User: The target is a MerR family transcriptional regulator from Alphaproteobacteria.

Target sequence: MQIGELSRRCGVSARMLRYYERQGLLRPDRTPAGYRQYHRADVVAVRRIVRLNRAGLTLTMIKRLLPCAHPTGAGFSPCPEFTDGVRRQLAEIDQRIAALTDSRRLLRSYLAEAETVPRAATRP

Starting binder sequence: MTLKEKFLAFVKKKGDADEFVIHSFEILLQSNGFNPSDDEIRSYLSKQLGYDDDEIDEFLSLVNQ

A model of the two together, with the target as the first chain:
Amino acid sequence: MQIGELSRRCGVSARMLRYYERQGLLRPDRTPAGYRQYHRADVVAVRRIVRLNRAGLTLTMIKRLLPCAHPTGAGFSPCPEFTDGVRRQLAEIDQRIAALTDSRRLLRSYLAEAETVPRAATRP
Amino acid sequence: MTLKEKFLAFVKKKGDADEFVIHSFEILLQSNGFNPSDDEIRSYLSKQLGYDDDEIDEFLSLVNQ
């Protein structure tokens, strides 16, 4: 498939797909005419990058983690850099969950108070 | 306009509005208390999204108007 089809399948612009190539995250084949040719494995690779980004990882972090986890198979053991990066991301997610939980609790208490206390139609 | 709204307009104008680009900018905002400096924006757009200096200058012009 050409870059336009890969872009449509993955929801990633052609510009970003070319940047993934410059960063060593994609290595497309070339047609006899010299155009980039992508395969099903490239769809899998791009979708993995998108999933890691949705988990909150930057492209810099994704580049550091993928060699440790080997994107095409489980041939490698996770390295300390991979596990430390994942632990840091999990800690950030846990902090966001705690903050959102507190916000939800607070809003629920305001709602409960408003529903049990009749409101006078007052205007200052 | 918020910084996020300015970025969305910028990437839409360039035809580059995809999920990865938009979500990557949100990560920048979350990491900097929603108020990154011009240097932080430049480094991030260059390293994470691959924009060149001319493109980044264009965006920062929009931000600092």

Advisor: Every structure and outcome here is computed, and no binding has been measured.

User: What does A17->L + H23->R do to the binder?

Advisor: This step is predicted to be harmless, with no real gain. Loop position 17 has no steady target contact with either side chain. In helix 2, R23 still rests against the target's N53 but lacks the hydrogen bond H23 makes to that residue's backbone. The binder's D16 also loses its bond to target S13. Both losses appear tolerable, and the starting design remains the parent sequence.

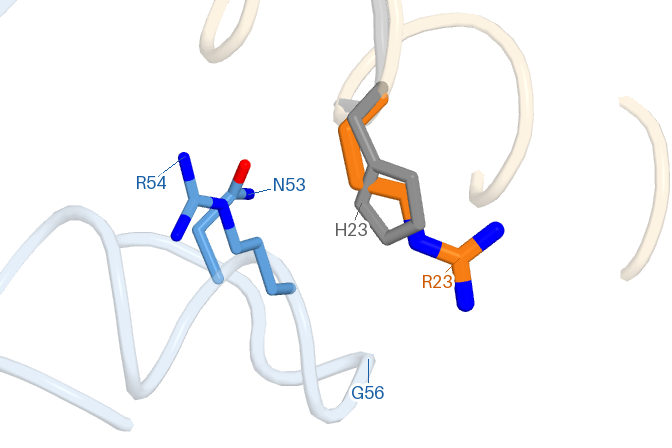
H23->R is shown near target N53, R54 and G56, with the old side chain gray, the new one orange and target residues blue. Only one of the repeated predictions is pictured each time, with dashes for its possible hydrogen bonds; the text counts only contacts that most of the models share.

User: How about D18->G + E19->M + Y44->A?

Advisor: The combination is predicted to be very harmful, leaving no reliable bound arrangement. In the parent sequence, loop residue D18 hydrogen-bonds to target S13, E19 in helix 2 forms a salt bridge with target R54, and Y44 in helix 3 leans on target T58. The replacements remove both negative charges and the aromatic ring at once, so no single loss can be blamed.

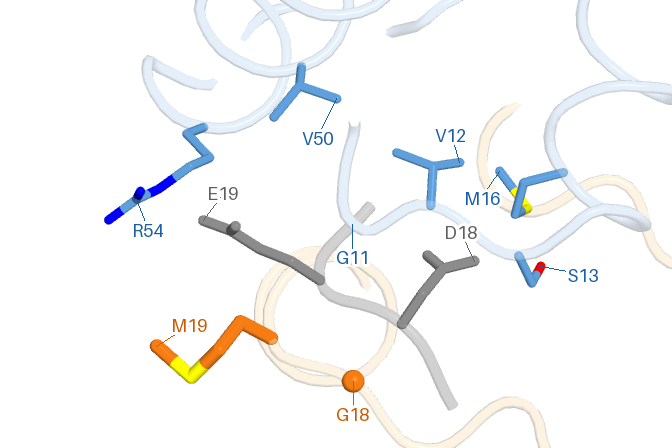
D18->G and E19->M are shown with target V12, S13 and R54.

User: And Q48->V + G50->V?

Advisor: These changes are predicted to be strongly harmful, and the binder's placement becomes uncertain. Q48 in helix 3 lies against target T58 and hydrogen-bonds to the backbone of L59 and T60, as well as the T60 side chain. Valine's side chain cannot make those bonds. It may also crowd loop position 50, where glycine just grazes the target's R15, Y19 and R22.

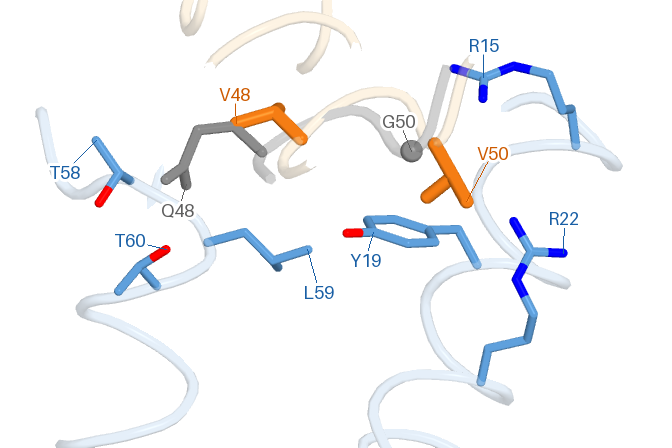
Q48->V and G50->V are laid onto the parent's pose beside target R15, Y19, T58 and T60.

User: What happens with H23->E + Q48->Y?

Advisor: The pair is predicted to be very harmful, with no dependable complex. Glutamate cannot ordinarily donate a hydrogen bond to the backbone of target N53 as H23 does, and tyrosine replaces the amide that bonds to target L59 and T60. Since step one tolerates losing the H23 bond, position 48 is the likelier cause.

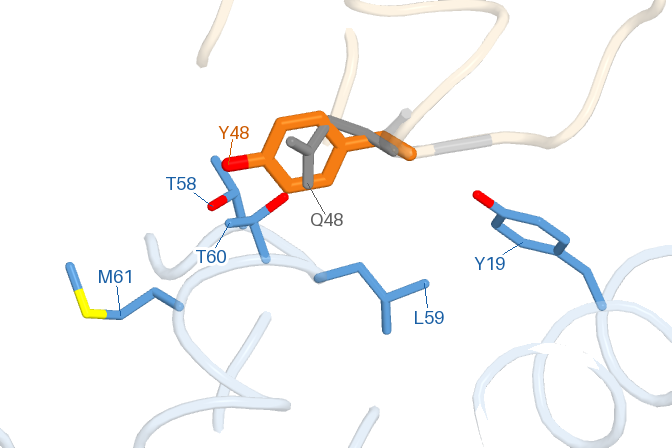
Q48->Y is overlaid on the parent's pose near target T58, L59 and T60.

User: What about G50->P + Y51->Q, in the loop after helix 3?

Advisor: Expect a large setback: the step is predicted to be harmful, and no convincing pose emerges. Y51 lies against target R15, and glutamine offers that arginine no aromatic face. Proline also restricts the backbone where glycine allows unusual angles, so the loop may lose its shape.

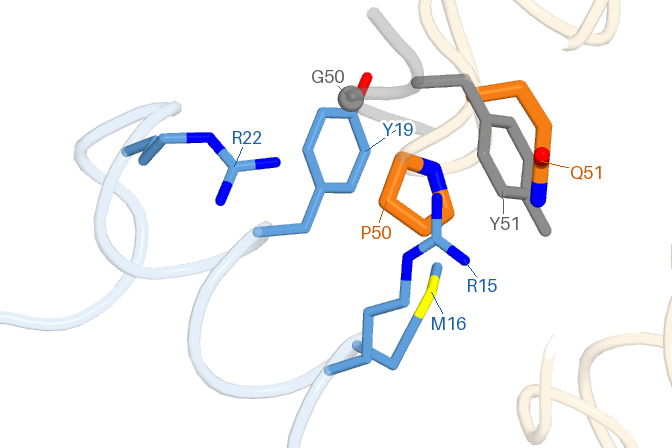
G50->P and Y51->Q appear beside target R15, Y19 and R22.

User: How does E19->D + F20->W + L49->E fare?

Advisor: It is predicted to be severely harmful, with no trustworthy docking. F20 in helix 2 nestles among the target's M16, Y20, I49, N53 and L59, a largely hydrophobic pocket that tryptophan may overfill. L49 in helix 3 also touches target M16, a poor neighbor for a charged glutamate. Aspartate shortens the binder's reach toward target R54. Any of these could contribute.

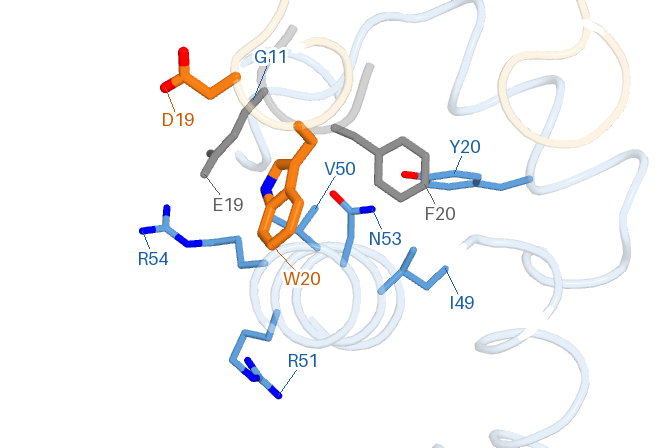
F20->W and E19->D are placed on the parent's pose near target Y20, I49, N53 and R54.

User: What if the changes are D18->V + E19->Q?

Advisor: They are predicted to be very harmful, and the model cannot settle on a bound position. Valine lacks D18's polar group for bonding to target S13. Glutamine keeps roughly the shape of E19, but without the charge it cannot form a salt bridge to target R54. Either loss could be responsible.

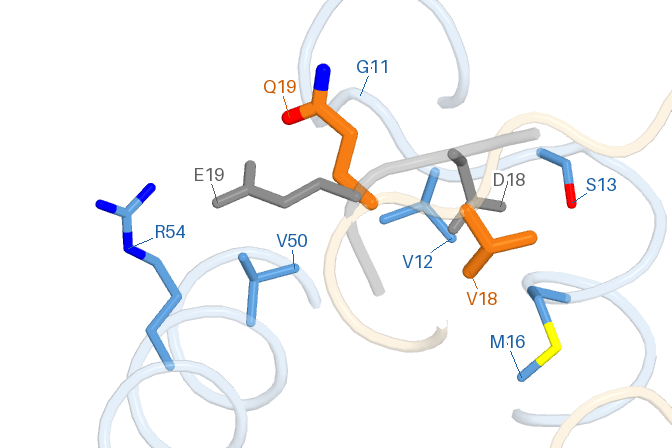
D18->V and E19->Q are superimposed on the parent's pose with target V12, S13 and R54.

User: What comes of H23->N + G33->N?

Advisor: This step is predicted to be helpful. Like histidine, N23 rests against target N53 and bonds to its backbone, but it adds a hydrogen bond to the N53 side chain. Amides pair well because each can both donate and accept. Loop position 33 has no steady target contact before or after, so N23 is the more plausible source of the gain, though it is not isolated. Both changes enter the parent sequence.

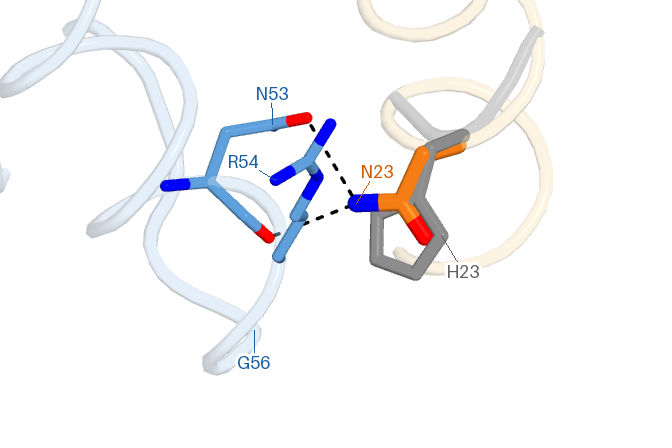
H23->N is shown beside target N53, R54 and G56.

User: On that parent sequence, what does D18->K + N32->H + Y44->S do?

Advisor: Together they are predicted to be helpful, and all three are carried forward. The contacts do not explain the gain. K18 gives up D18's bonds to target S13 and only brushes G11 and S13. S44 loses tyrosine's contact with target T58, and position 32 in helix 2 has no steady partner either way. Evidently D18 and Y44 are dispensable here, which points suspicion toward E19 in steps two and seven.

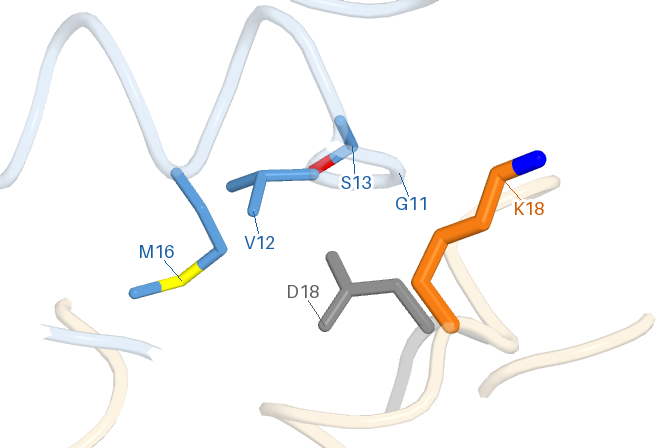
D18->K is drawn with target G11, V12, S13 and M16.

User: How about K18->Q + S24->T?

Advisor: The pair is predicted to be harmless but no better, so the parent sequence stands. Q18 restores contact with target V12 and hydrogen bonds to S13. In helix 2, T24 keeps a hydroxyl and, like serine, bonds to target N53. The binder's I27 also gains contact with target T58. Extra contacts do not necessarily improve a design.

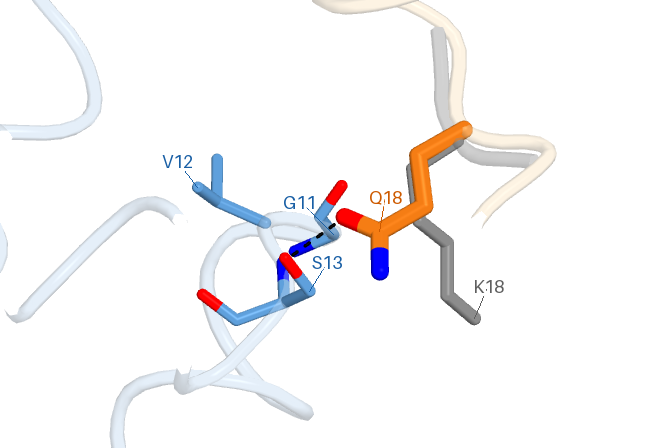
K18->Q is shown next to target G11, V12 and S13.

User: And F20->D + N23->R + L49->F?

Advisor: This set is predicted to be highly harmful, with no credible bound pose. Aspartate puts a charge where F20 fills the hydrophobic pocket, arginine removes N23's amide pairing with target N53, and phenylalanine adds bulk where L49 meets target M16. R23 is tolerated in step one, so the other changes look more suspect.

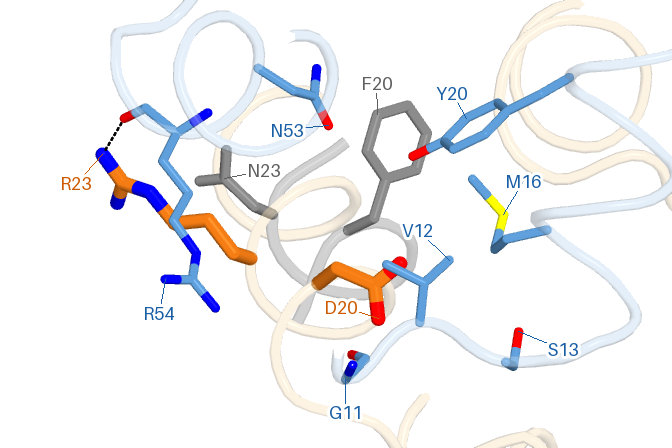
F20->D and N23->R are shown with target M16, Y20, N53 and R54.

User: What is the effect of S24->N + Q30->Y + Q48->Y?

Advisor: It is predicted to be very harmful, and the complex is no longer well defined. Asparagine replaces the small hydroxyl that bonds to target N53, while Q30 in helix 2 has only a glancing contact with target R96 to lose. Q48->Y recurs from step four, again suggesting that a ring cannot replace the amide beside target L59 and T60.

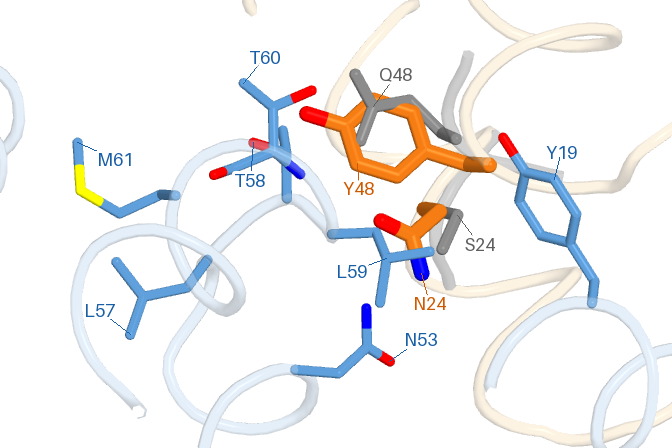
Q48->Y and S24->N are laid onto the parent's pose near target N53, T58, L59 and T60.

User: What about E19->D + V21->A + K47->Q?

Advisor: The step is predicted to be markedly harmful, although a bound pose survives. D19 keeps the salt bridge to target R54 but no longer packs against it. In helix 2, A21 loses valine's contact with target M16, and the binder's N23 stops packing against target N53. Q47 in helix 3 retains the backbone bond to target Y19. The shorter side chains probably loosen the fit of helix 2.

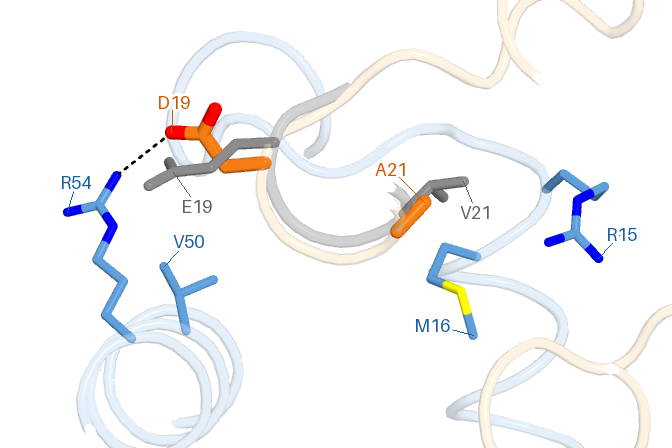
E19->D and V21->A appear with target M16, V50 and R54.

User: How does K18->Q + N64->H turn out?

Advisor: It is predicted to be harmless, leaving the design about level and the parent sequence unchanged. Where lysine only skims the surface, Q18 bonds to target S13 and touches V12 and M16. Position 64 in helix 4 makes no steady target contact with either residue. As in step ten, bonding to target S13 brings no clear reward.

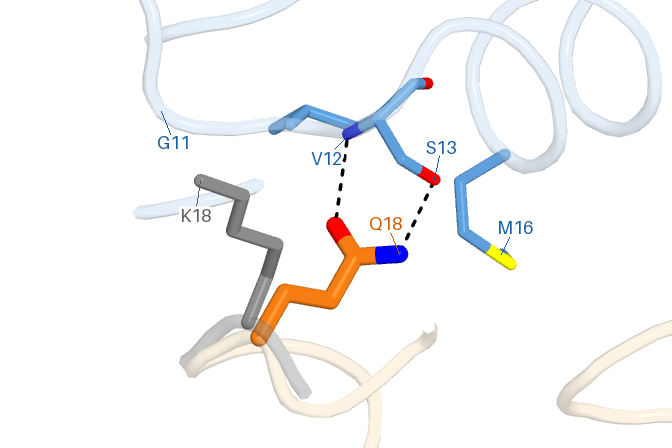
K18->Q is displayed with target V12, S13 and M16.

User: What do Q48->Y + L49->F + Y51->F do?

Advisor: They are predicted to be very harmful, leaving the binding mode unresolved. F51 keeps a ring that could lie against target R15, so it seems the mildest change. Tyrosine again removes Q48's amide, and phenylalanine may fit target M16 less well than L49. Crowding at the end of helix 3 could also disturb L49's backbone bond to target R15.

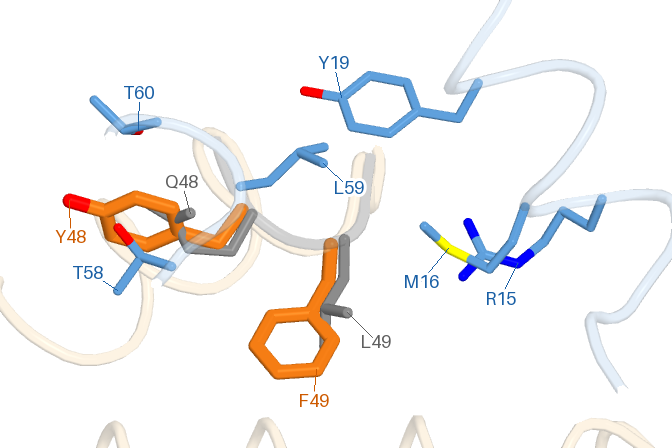
Q48->Y and L49->F are overlaid on the parent's pose beside target R15, M16, L59 and T60.

User: And K47->W + G50->Q + Y51->Q?

Advisor: A large loss follows: these changes are predicted to be harmful, with no reliable placement. K47 bonds to target Y19 through its backbone, which tryptophan could do in principle, though its bulk may interfere. Q50 adds a side chain close to target R15, Y19 and R22, and Q51 removes the ring against R15. The individual effects cannot be separated.

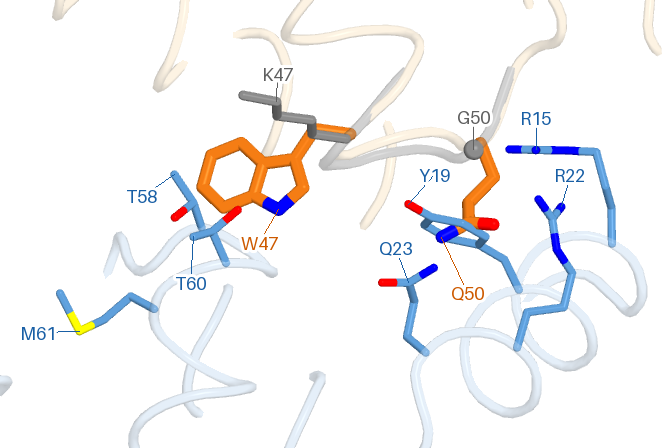
K47->W and G50->Q are set on the parent's pose near target R15, Y19 and R22.

User: What happens with F20->M + S46->A + K47->R?

Advisor: This combination is predicted to be strongly harmful, though the binder still docks. In helix 3, A46 and R47 preserve their predecessors' backbone bonds to target Y19. M20, however, touches only target N53, losing F20's contacts with M16, Y20, I49 and L59. The poorly filled pocket is the likeliest explanation, suggesting that hydrophobicity needs the right shape too.

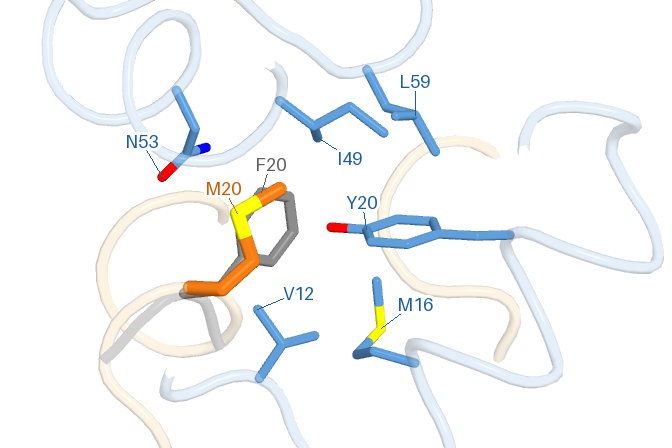
F20->M is shown among target M16, Y20, I49, N53 and L59.

User: Which design is best overall, and what does this target want from a binder?

Advisor: The best comes from step nine and carries D18->K + H23->N + N32->H + G33->N + Y44->S. It is predicted to be far better than the start, with a confidently modelled interface.

Final binder sequence: MTLKEKFLAFVKKKGDAKEFVINSFEILLQSHNFNPSDDEIRSSLSKQLGYDDDEIDEFLSLVNQ

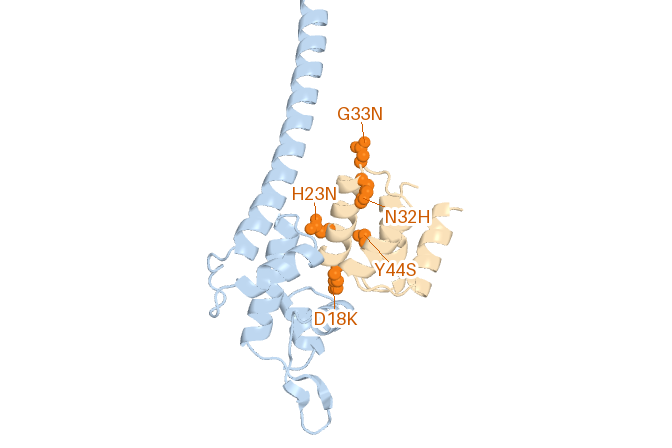
The final complex is shown with the target pale blue, the binder pale orange and side chains that differ from the start as orange spheres.

The predictions favor a close fit by binder helices 2 and 3, though every step combines changes, so individual preferences are inferences. In helix 2, they favor phenylalanine at 20 for the hydrophobic pocket, valine at 21 against target M16, and glutamate at 19, with both the charge and the length to engage target R54. Target N53 suits an amide at binder position 23 and a small hydroxyl at 24. Nearby, binder I27 rests on target G56, and binder S31 bonds to target R96.

In helix 3, they favor glutamine at 48 for bonding to target L59 and T60, leucine at 49 against target M16, and a backbone at 46 and 47 positioned to bond to target Y19. The flanking loops keep glycine at 50, with Y51 against target R15 and D16 forming a salt bridge to it.

Binder positions 17, 18, 32, 33, 44 and 64 appear more forgiving. The predictions argue against shortening or neutralizing the binder's E19, resizing or charging F20, putting aromatic bulk at 48 or 49, and replacing G50, since every variant with such a change fares much worse.